Q: The target is an MPN domain-containing protein from Bacilli: MEKIYEIQRIKQIVQEVEERHKIRCPEDAAKVAAHFIDDDDREVFFVMCLNTKNEVVAVHRCHIGSLNSSIVHPREVFKAAILNNSASIIVAHQHPSGDVTPSKEDVEMTRRLAEAGRILGIEVLDHLVINYKAEYTSLKERGFFS

The starting design is a 73-residue helical minibinder: SEIERQYREVLTIIREMLEDPRTREEVARKVKRNLQRVLAELKAGPQTPRAKGMIGLVERLIARVSAFLASLQ

Co-folded model of the target and the binder:
Amino acid sequence: MEKIYEIQRIKQIVQEVEERHKIRCPEDAAKVAAHFIDDDDREVFFVMCLNTKNEVVAVHRCHIGSLNSSIVHPREVFKAAILNNSASIIVAHQHPSGDVTPSKEDVEMTRRLAEAGRILGIEVLDHLVINYKAEYTSLKERGFFS
Amino acid sequence: SEIERQYREVLTIIREMLEDPRTREEVARKVKRNLQRVLAELKAGPQTPRAKGMIGLVERLIARVSAFLASLQ
Repeated sequence: MEKIYEIQRIKQIVQEVEERHKIRCPEDAAKVAAHFIDDDDREVFFVMCLNTKNEVVAVHRCHIGSLNSSIVHPREVFKAAILNNSASIIVAHQHPSGDVTPSKEDVEMTRRLAEAGRILGIEVLDHLVINYKAEYTSLKERGFFS
Repeated sequence: SEIERQYREVLTIIREMLEDPRTREEVARKVKRNLQRVLAELKAGPQTPRAKGMIGLVERLIARVSAFLASLQ
């Protein structure tokens, strides 16, 4: 029997910074996420892990099997959040087009993440559709968190 | 159902958390408190066969998280 391994890369890079990014509004989070977006044709998904002061303590880039979709499972999102001892998270992703209009799949994923967060006690504060210019749509502002 | 699938997915996350040696005690305690809150919500809601099944699953996970926490003492 052949084993199939999911390659999960949780890379923690220790960076010395004078101040952590504090998230007060969706724009703050979009700027942080945009820093990690390169000019890539692939859909990329980020988990920003926050402490109780709403400061970003880790950013995890999710890479999911690429053959036919960029489906993100709550399992991968919350594993990152748990390992980073997150009080809350903000998730963000980029469409390959650079269009920040949420799809129906984005809305459904947001609802799945929010409910999993409610059960786990790690609140999902927002889901952003972003691009490299830090343009964004906040699904929470659009009313998709309920 | 969609709700049942979400609960099973979260239960898998918790199982993996308990098996990962990097899991911190404070995270496990927080998860336990939230499982207890979820259990109370399920017991307060409609008692369908599905809800009763989910209650059983959540109760078993609370017991496993509790055993994990006890093992850290």

Where do they meet?

A: The target offers a hydrophobic patch, including P74, F78, I82, L83, A116, I119 and L120, bordered by positively charged R75, K79, R112 and R118 and negatively charged E115. The binder covers it mainly with its first two helices, joined by a loop. All structures and binding changes here are computed, not measured in the lab.

Q: Does I14V/R64K increase binding, decrease it or leave it unchanged?

A: It is predicted to increase binding. In helix 1, I14 rests against target L120, which the smaller valine only grazes. Position 64, in helix 3, has no lasting target contact either way. The contacts don't explain the gain, and neither substitution can be credited alone. This becomes the working design.

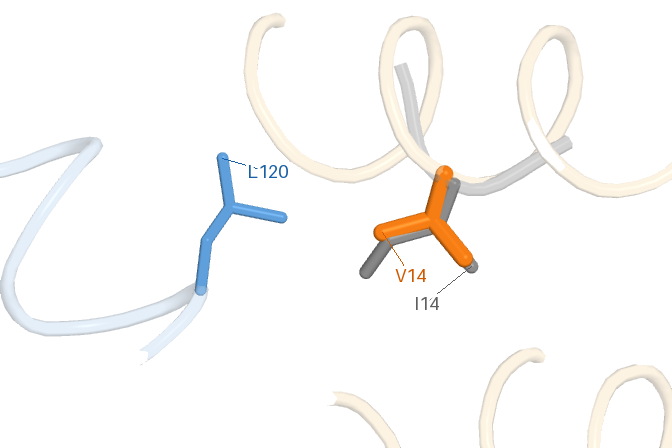
I14V beside target L120, with the old side chain gray, the new one orange and target residues blue. Dashes in these pictures mark polar contacts in a single prediction; the text goes by what most predictions agree on, which may be fewer bonds.

Q: Would Q6E/V10S disrupt binding?

A: Yes, predicted binding is badly disrupted. In helix 1, V10 nestles against target A116, I119 and L120, while the small, polar serine reaches only I119. E6 keeps glutamine's contact with target E115 and adds salt bridges to target R111 and R112. The new charge pairs may be poor compensation for lost hydrophobic packing, though the substitutions aren't separated. Both are dropped.

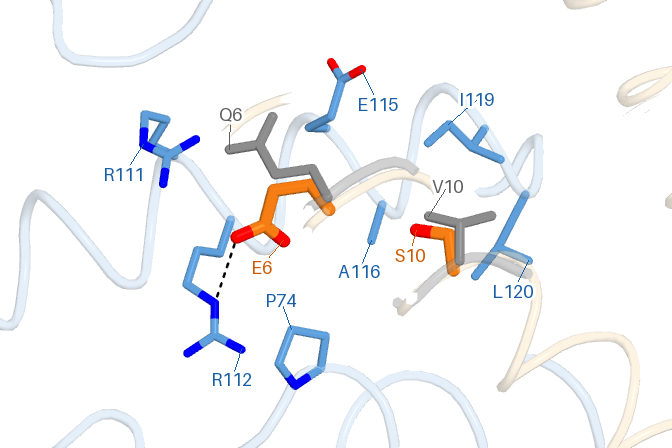
Q6E/V10S with target R111, R112, E115, A116, I119 and L120.

Q: Does R22E strengthen binding?

A: No, modelled binding gets weaker. The loop's R22 lies against target L83, near the like-charged target K79. Glutamate removes that repulsion but hardly reaches L83, suggesting that arginine's long side chain is worth more than the charge reversal. R22 stays.

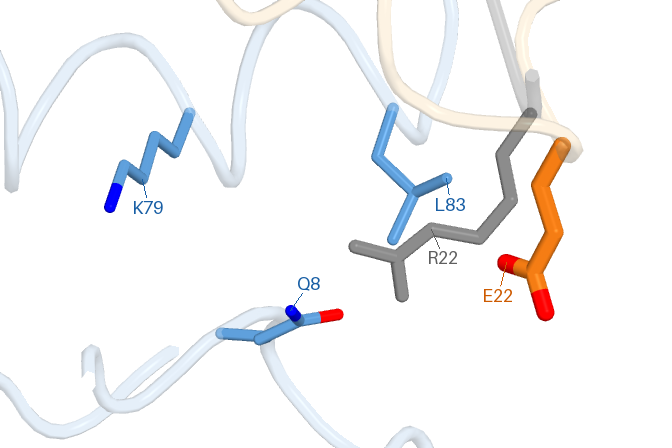
R22E with target Q8, K79 and L83.

Q: How's binding affected by Y7V?

A: Negatively, the prediction says. From helix 1, Y7 hydrogen-bonds to target R118 and leans on target I119. Valine keeps neither contact, presumably being too short, and binder E41 also loses its salt bridge to R118. The tyrosine is kept.

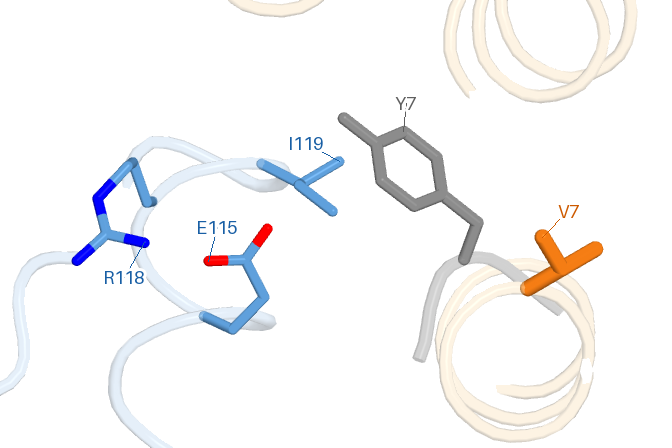
Y7V with target E115, R118 and I119.

Q: What happens when the binder carries I13L?

A: Predicted binding deteriorates. I13, in helix 1, fits among target P74, R75, F78 and L120. Leucine keeps most of these but trades P74 for target I82. The side chains are equally large and hydrophobic, so the position of the branch probably matters. I13 remains.

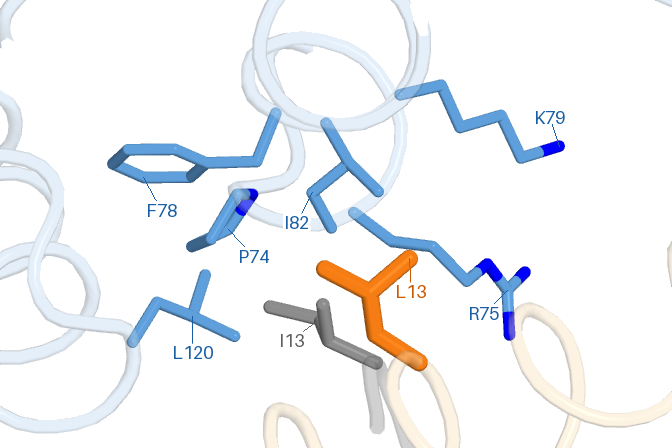
I13L with target P74, R75, F78, I82 and L120.

Q: Is binding increased, decreased or unchanged with P21E/T23D?

A: Greatly increased, as computed. Both lie in the loop. Position 21 has no stable target contact before or after, and position 23 goes from brushing target I82 and L83 to brushing K79 and L83. The binder also shifts: its E16 now meets target R75 and its M17 meets R75 and F78, while its Y7 leaves target R118 and I119. Extra negative charge plausibly suits this basic edge, though the credit can't be divided. This is the new working design.

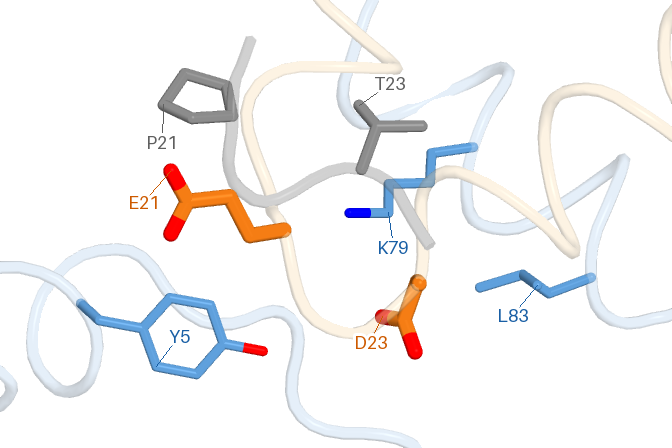
P21E/T23D with target Y5, K79 and L83, the old binder laid onto the new pose.

Q: Would D20Q/R22M disrupt binding?

A: Yes, severely: the prediction no longer places the binder with confidence. In the working design's loop, D20 forms a salt bridge with target K79 and lies against target Y5, which R22 just skims. Neutral glutamine cannot form that bridge, a possible cause, although methionine may contribute. Neither is adopted.

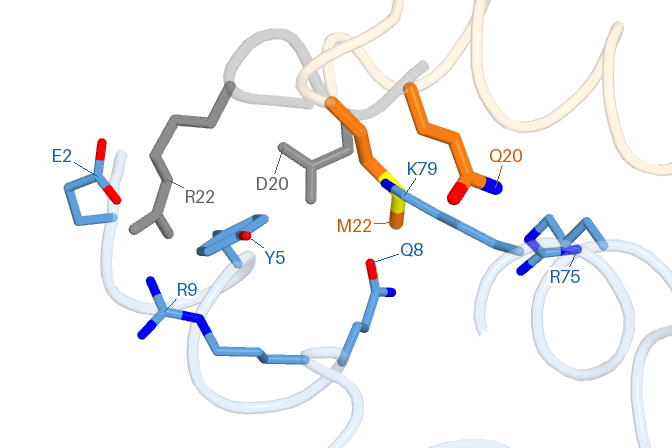
D20Q/R22M with target Y5, R75 and K79, the variant laid onto the earlier design's pose.

Q: Does K64E strengthen binding?

A: Yes, it strengthens predicted binding. Neither side chain at this helix 3 position holds a target contact, so contacts offer no explanation. A more negative binder may be drawn to the basic site from a distance. E64 joins the working design.

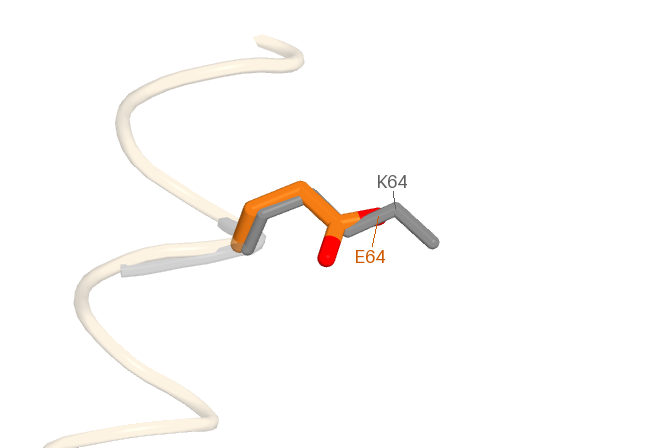
K64E, with no target residue close enough to be drawn.

Q: How's binding affected by E16G?

A: It isn't, really, in the prediction. E16, in helix 1, lies along target R75 and forms a salt bridge with it. Glycine gives up nearly all of that, while binder I13 picks up contact with R75. The bridge seems dispensable, but without a gain the working design keeps E16.

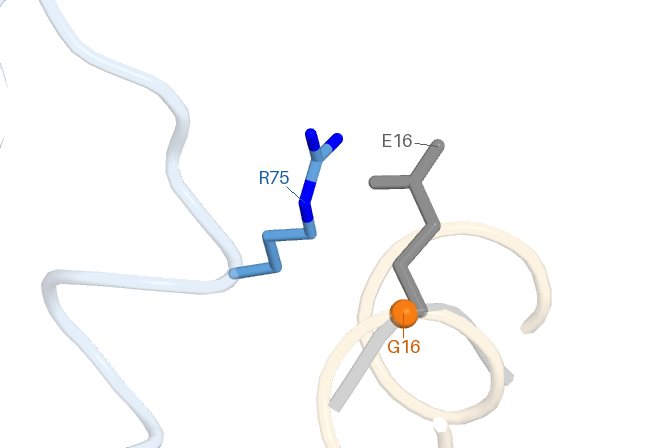
E16G beside target R75.

Q: What happens when the binder carries V14W/M17D?

A: Predicted binding deteriorates sharply, and no reliable placement emerges. In helix 1, V14 only grazes target L120, while M17 lies across target R75, F78 and K79. Tryptophan may be too bulky, and aspartate may be too short and charged to cover an aromatic ring. Either could be responsible, and both are discarded.

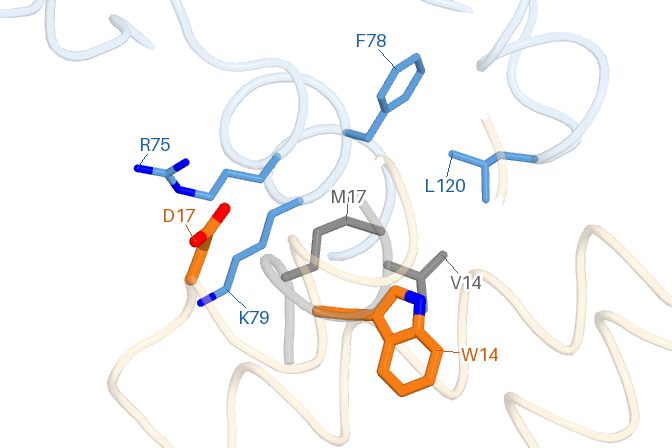
V14W/M17D with target R75, F78, K79 and L120, the variant laid onto the earlier design's pose.

Q: Does D23T/E64R increase binding, decrease it or leave it unchanged?

A: It greatly decreases computed binding. In the working design, the loop's D23 forms a salt bridge with target K79, whereas threonine holds no target contact. Position 64 still has none. The binder shifts, and its R5 loses a salt bridge to target E115. Both substitutions make the binder less negative, consistent with a preference for acidic residues at these positions. D23 and E64 stay.

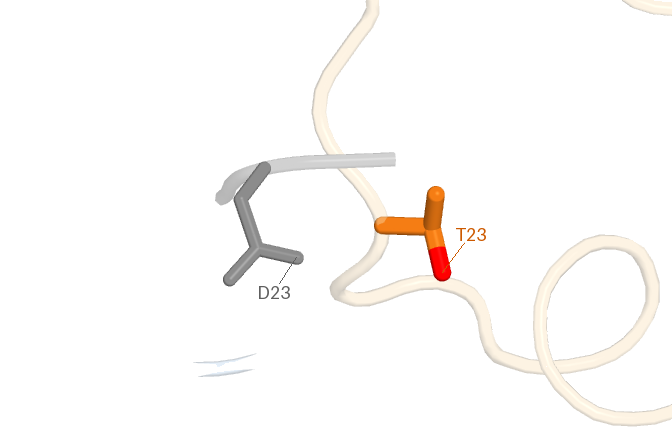
D23T, the old binder laid onto the new pose, with no target residue close enough to be drawn.

Q: Would V27N/L61I disrupt binding?

A: Yes, heavily, according to the prediction. V27, in helix 2, presses against target K79 and L83. Polar asparagine only skims them and target I82, and binder D23 loses its bridge to K79. Position 61, in helix 3, grazes target I119 either way. Lost packing at 27 looks the likelier cause, though it isn't isolated. The pair is dropped.

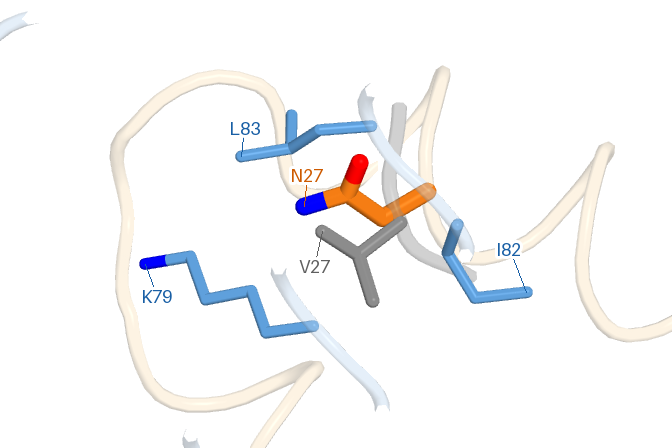
V27N with target K79, I82 and L83.

Q: Does Q6R/V38A strengthen binding?

A: No, modelled binding gets much weaker. Q6, in helix 1, rests on target E115, which arginine scarcely touches despite its opposite charge. V38, in helix 2, lightly contacts target R118 through G121, and alanine brushes only I119. Added positive charge or looser packing could be responsible. The working design stands.

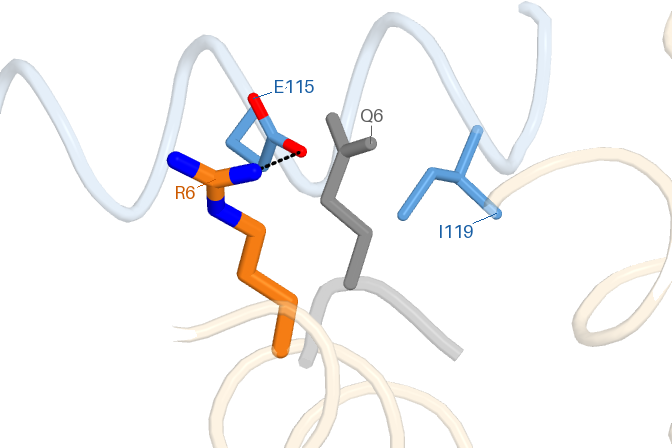
Q6R with target E115 and I119.

Q: How's binding affected by M17Q/K30S?

A: Very negatively in the prediction, which leaves the binder's position uncertain. Glutamine puts a polar amide where M17 covers target F78. K30, in helix 2, lies against target I82 and hydrogen-bonds to target N85 and the backbone of L83, a span serine probably cannot cover. Either loss could matter, and neither substitution is kept.

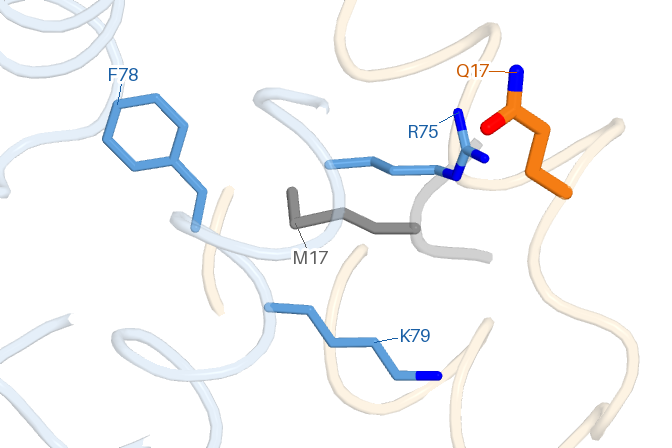
M17Q with target R75, F78 and K79, the variant laid onto the earlier design's pose.

Q: What happens when the binder carries E2D/M17R?

A: Predicted binding falls steeply, with no trustworthy arrangement of the complex. Binder E2, early in helix 1, sits near the like-charged target E115, and aspartate keeps that charge. Arginine at 17 would bring positive charge between target R75 and K79. Every replacement of M17 comes with another substitution, but their shared outcome points toward methionine mattering. Both original residues stay.

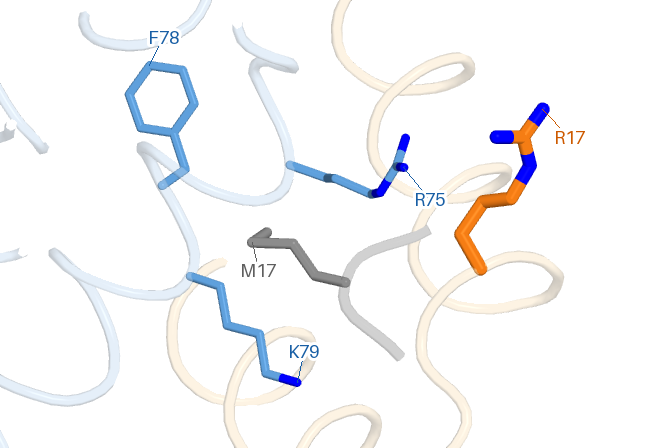
M17R with target R75, F78 and K79, the variant laid onto the earlier design's pose.

Q: Is binding increased, decreased or unchanged with E9Y?

A: Essentially unchanged, as modelled. E9, in helix 1, forms a salt bridge with target R112 but sits near the like-charged target E115. Tyrosine instead lies against both and target A116, and hydrogen-bonds to R112's backbone. Packing seems to offset the lost bridge. E9 is retained.

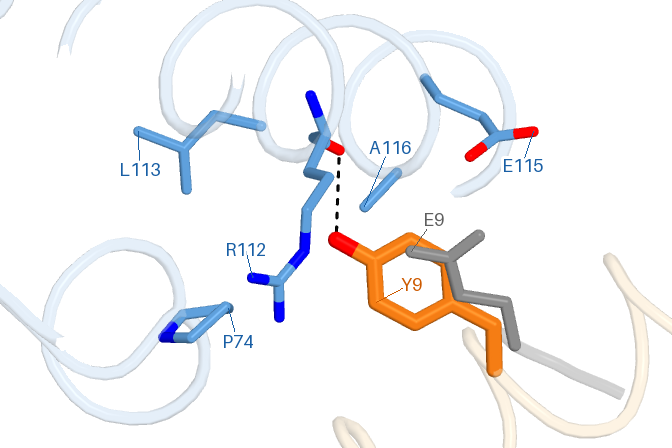
E9Y with target R112, E115 and A116.

Q: Would E16Q disrupt binding?

A: No, predicted binding looks undisturbed. Glutamine still lies along target R75, without the salt bridge. As with glycine, losing this charge appears to cost little. The working design is unchanged.

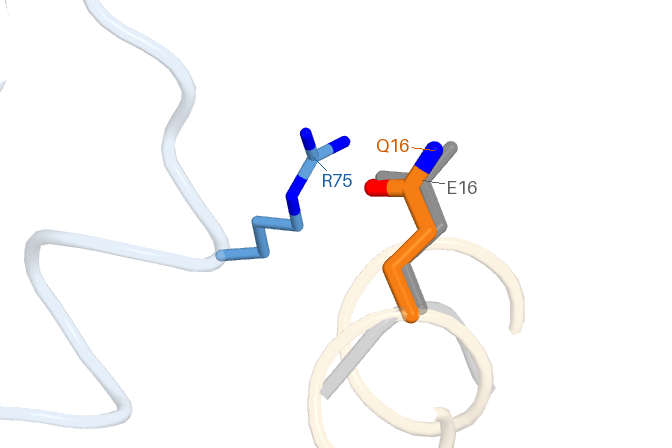
E16Q beside target R75.

Q: Which design comes out best?

A: The one carrying I14V/P21E/T23D/R64E, with a confidently modelled interface and much better predicted binding than the start: SEIERQYREVLTIVREMLEDERDREEVARKVKRNLQRVLAELKAGPQTPRAKGMIGLVERLIAEVSAFLASLQ

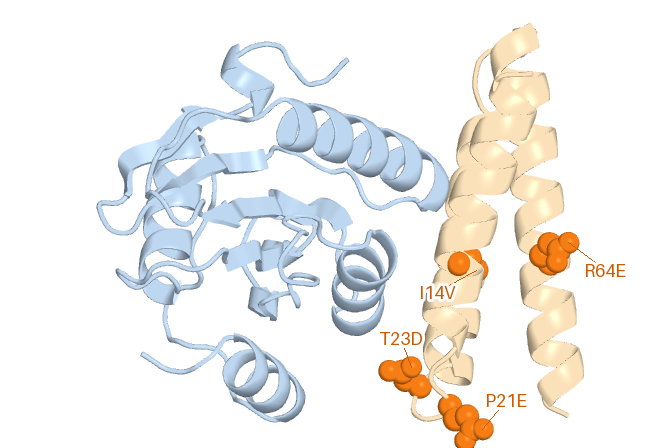
The final complex, target pale blue and binder pale orange, with side chains that differ from the start as orange spheres.

Q: What does this target want from a binder?

A: The predictions favor well-fitted hydrophobic side chains over the patch: binder V10 on target A116, I119 and L120, binder I13 on target P74, binder M17 across target R75, F78 and K79, and binder V27 on target K79 and L83. Binder K30 adds packing on target I82 and hydrogen bonds nearby. Among these, only position 13 is changed alone, and even leucine is predicted to bind less well.

They also favor negative charge in the loop, where D20 and D23 pair with target K79, and at position 64, outside the interface. Position 9 tolerates tyrosine, and position 16 glycine or glutamine, so not every salt bridge appears essential.

They argue against polar replacements on the hydrophobic face and added positive charge at 17 or 64, though that evidence comes largely from paired substitutions. Valine at 7 and glutamate at 22 each weaken predicted binding in the earlier pose, so even an added acid seems unhelpful when it costs packing.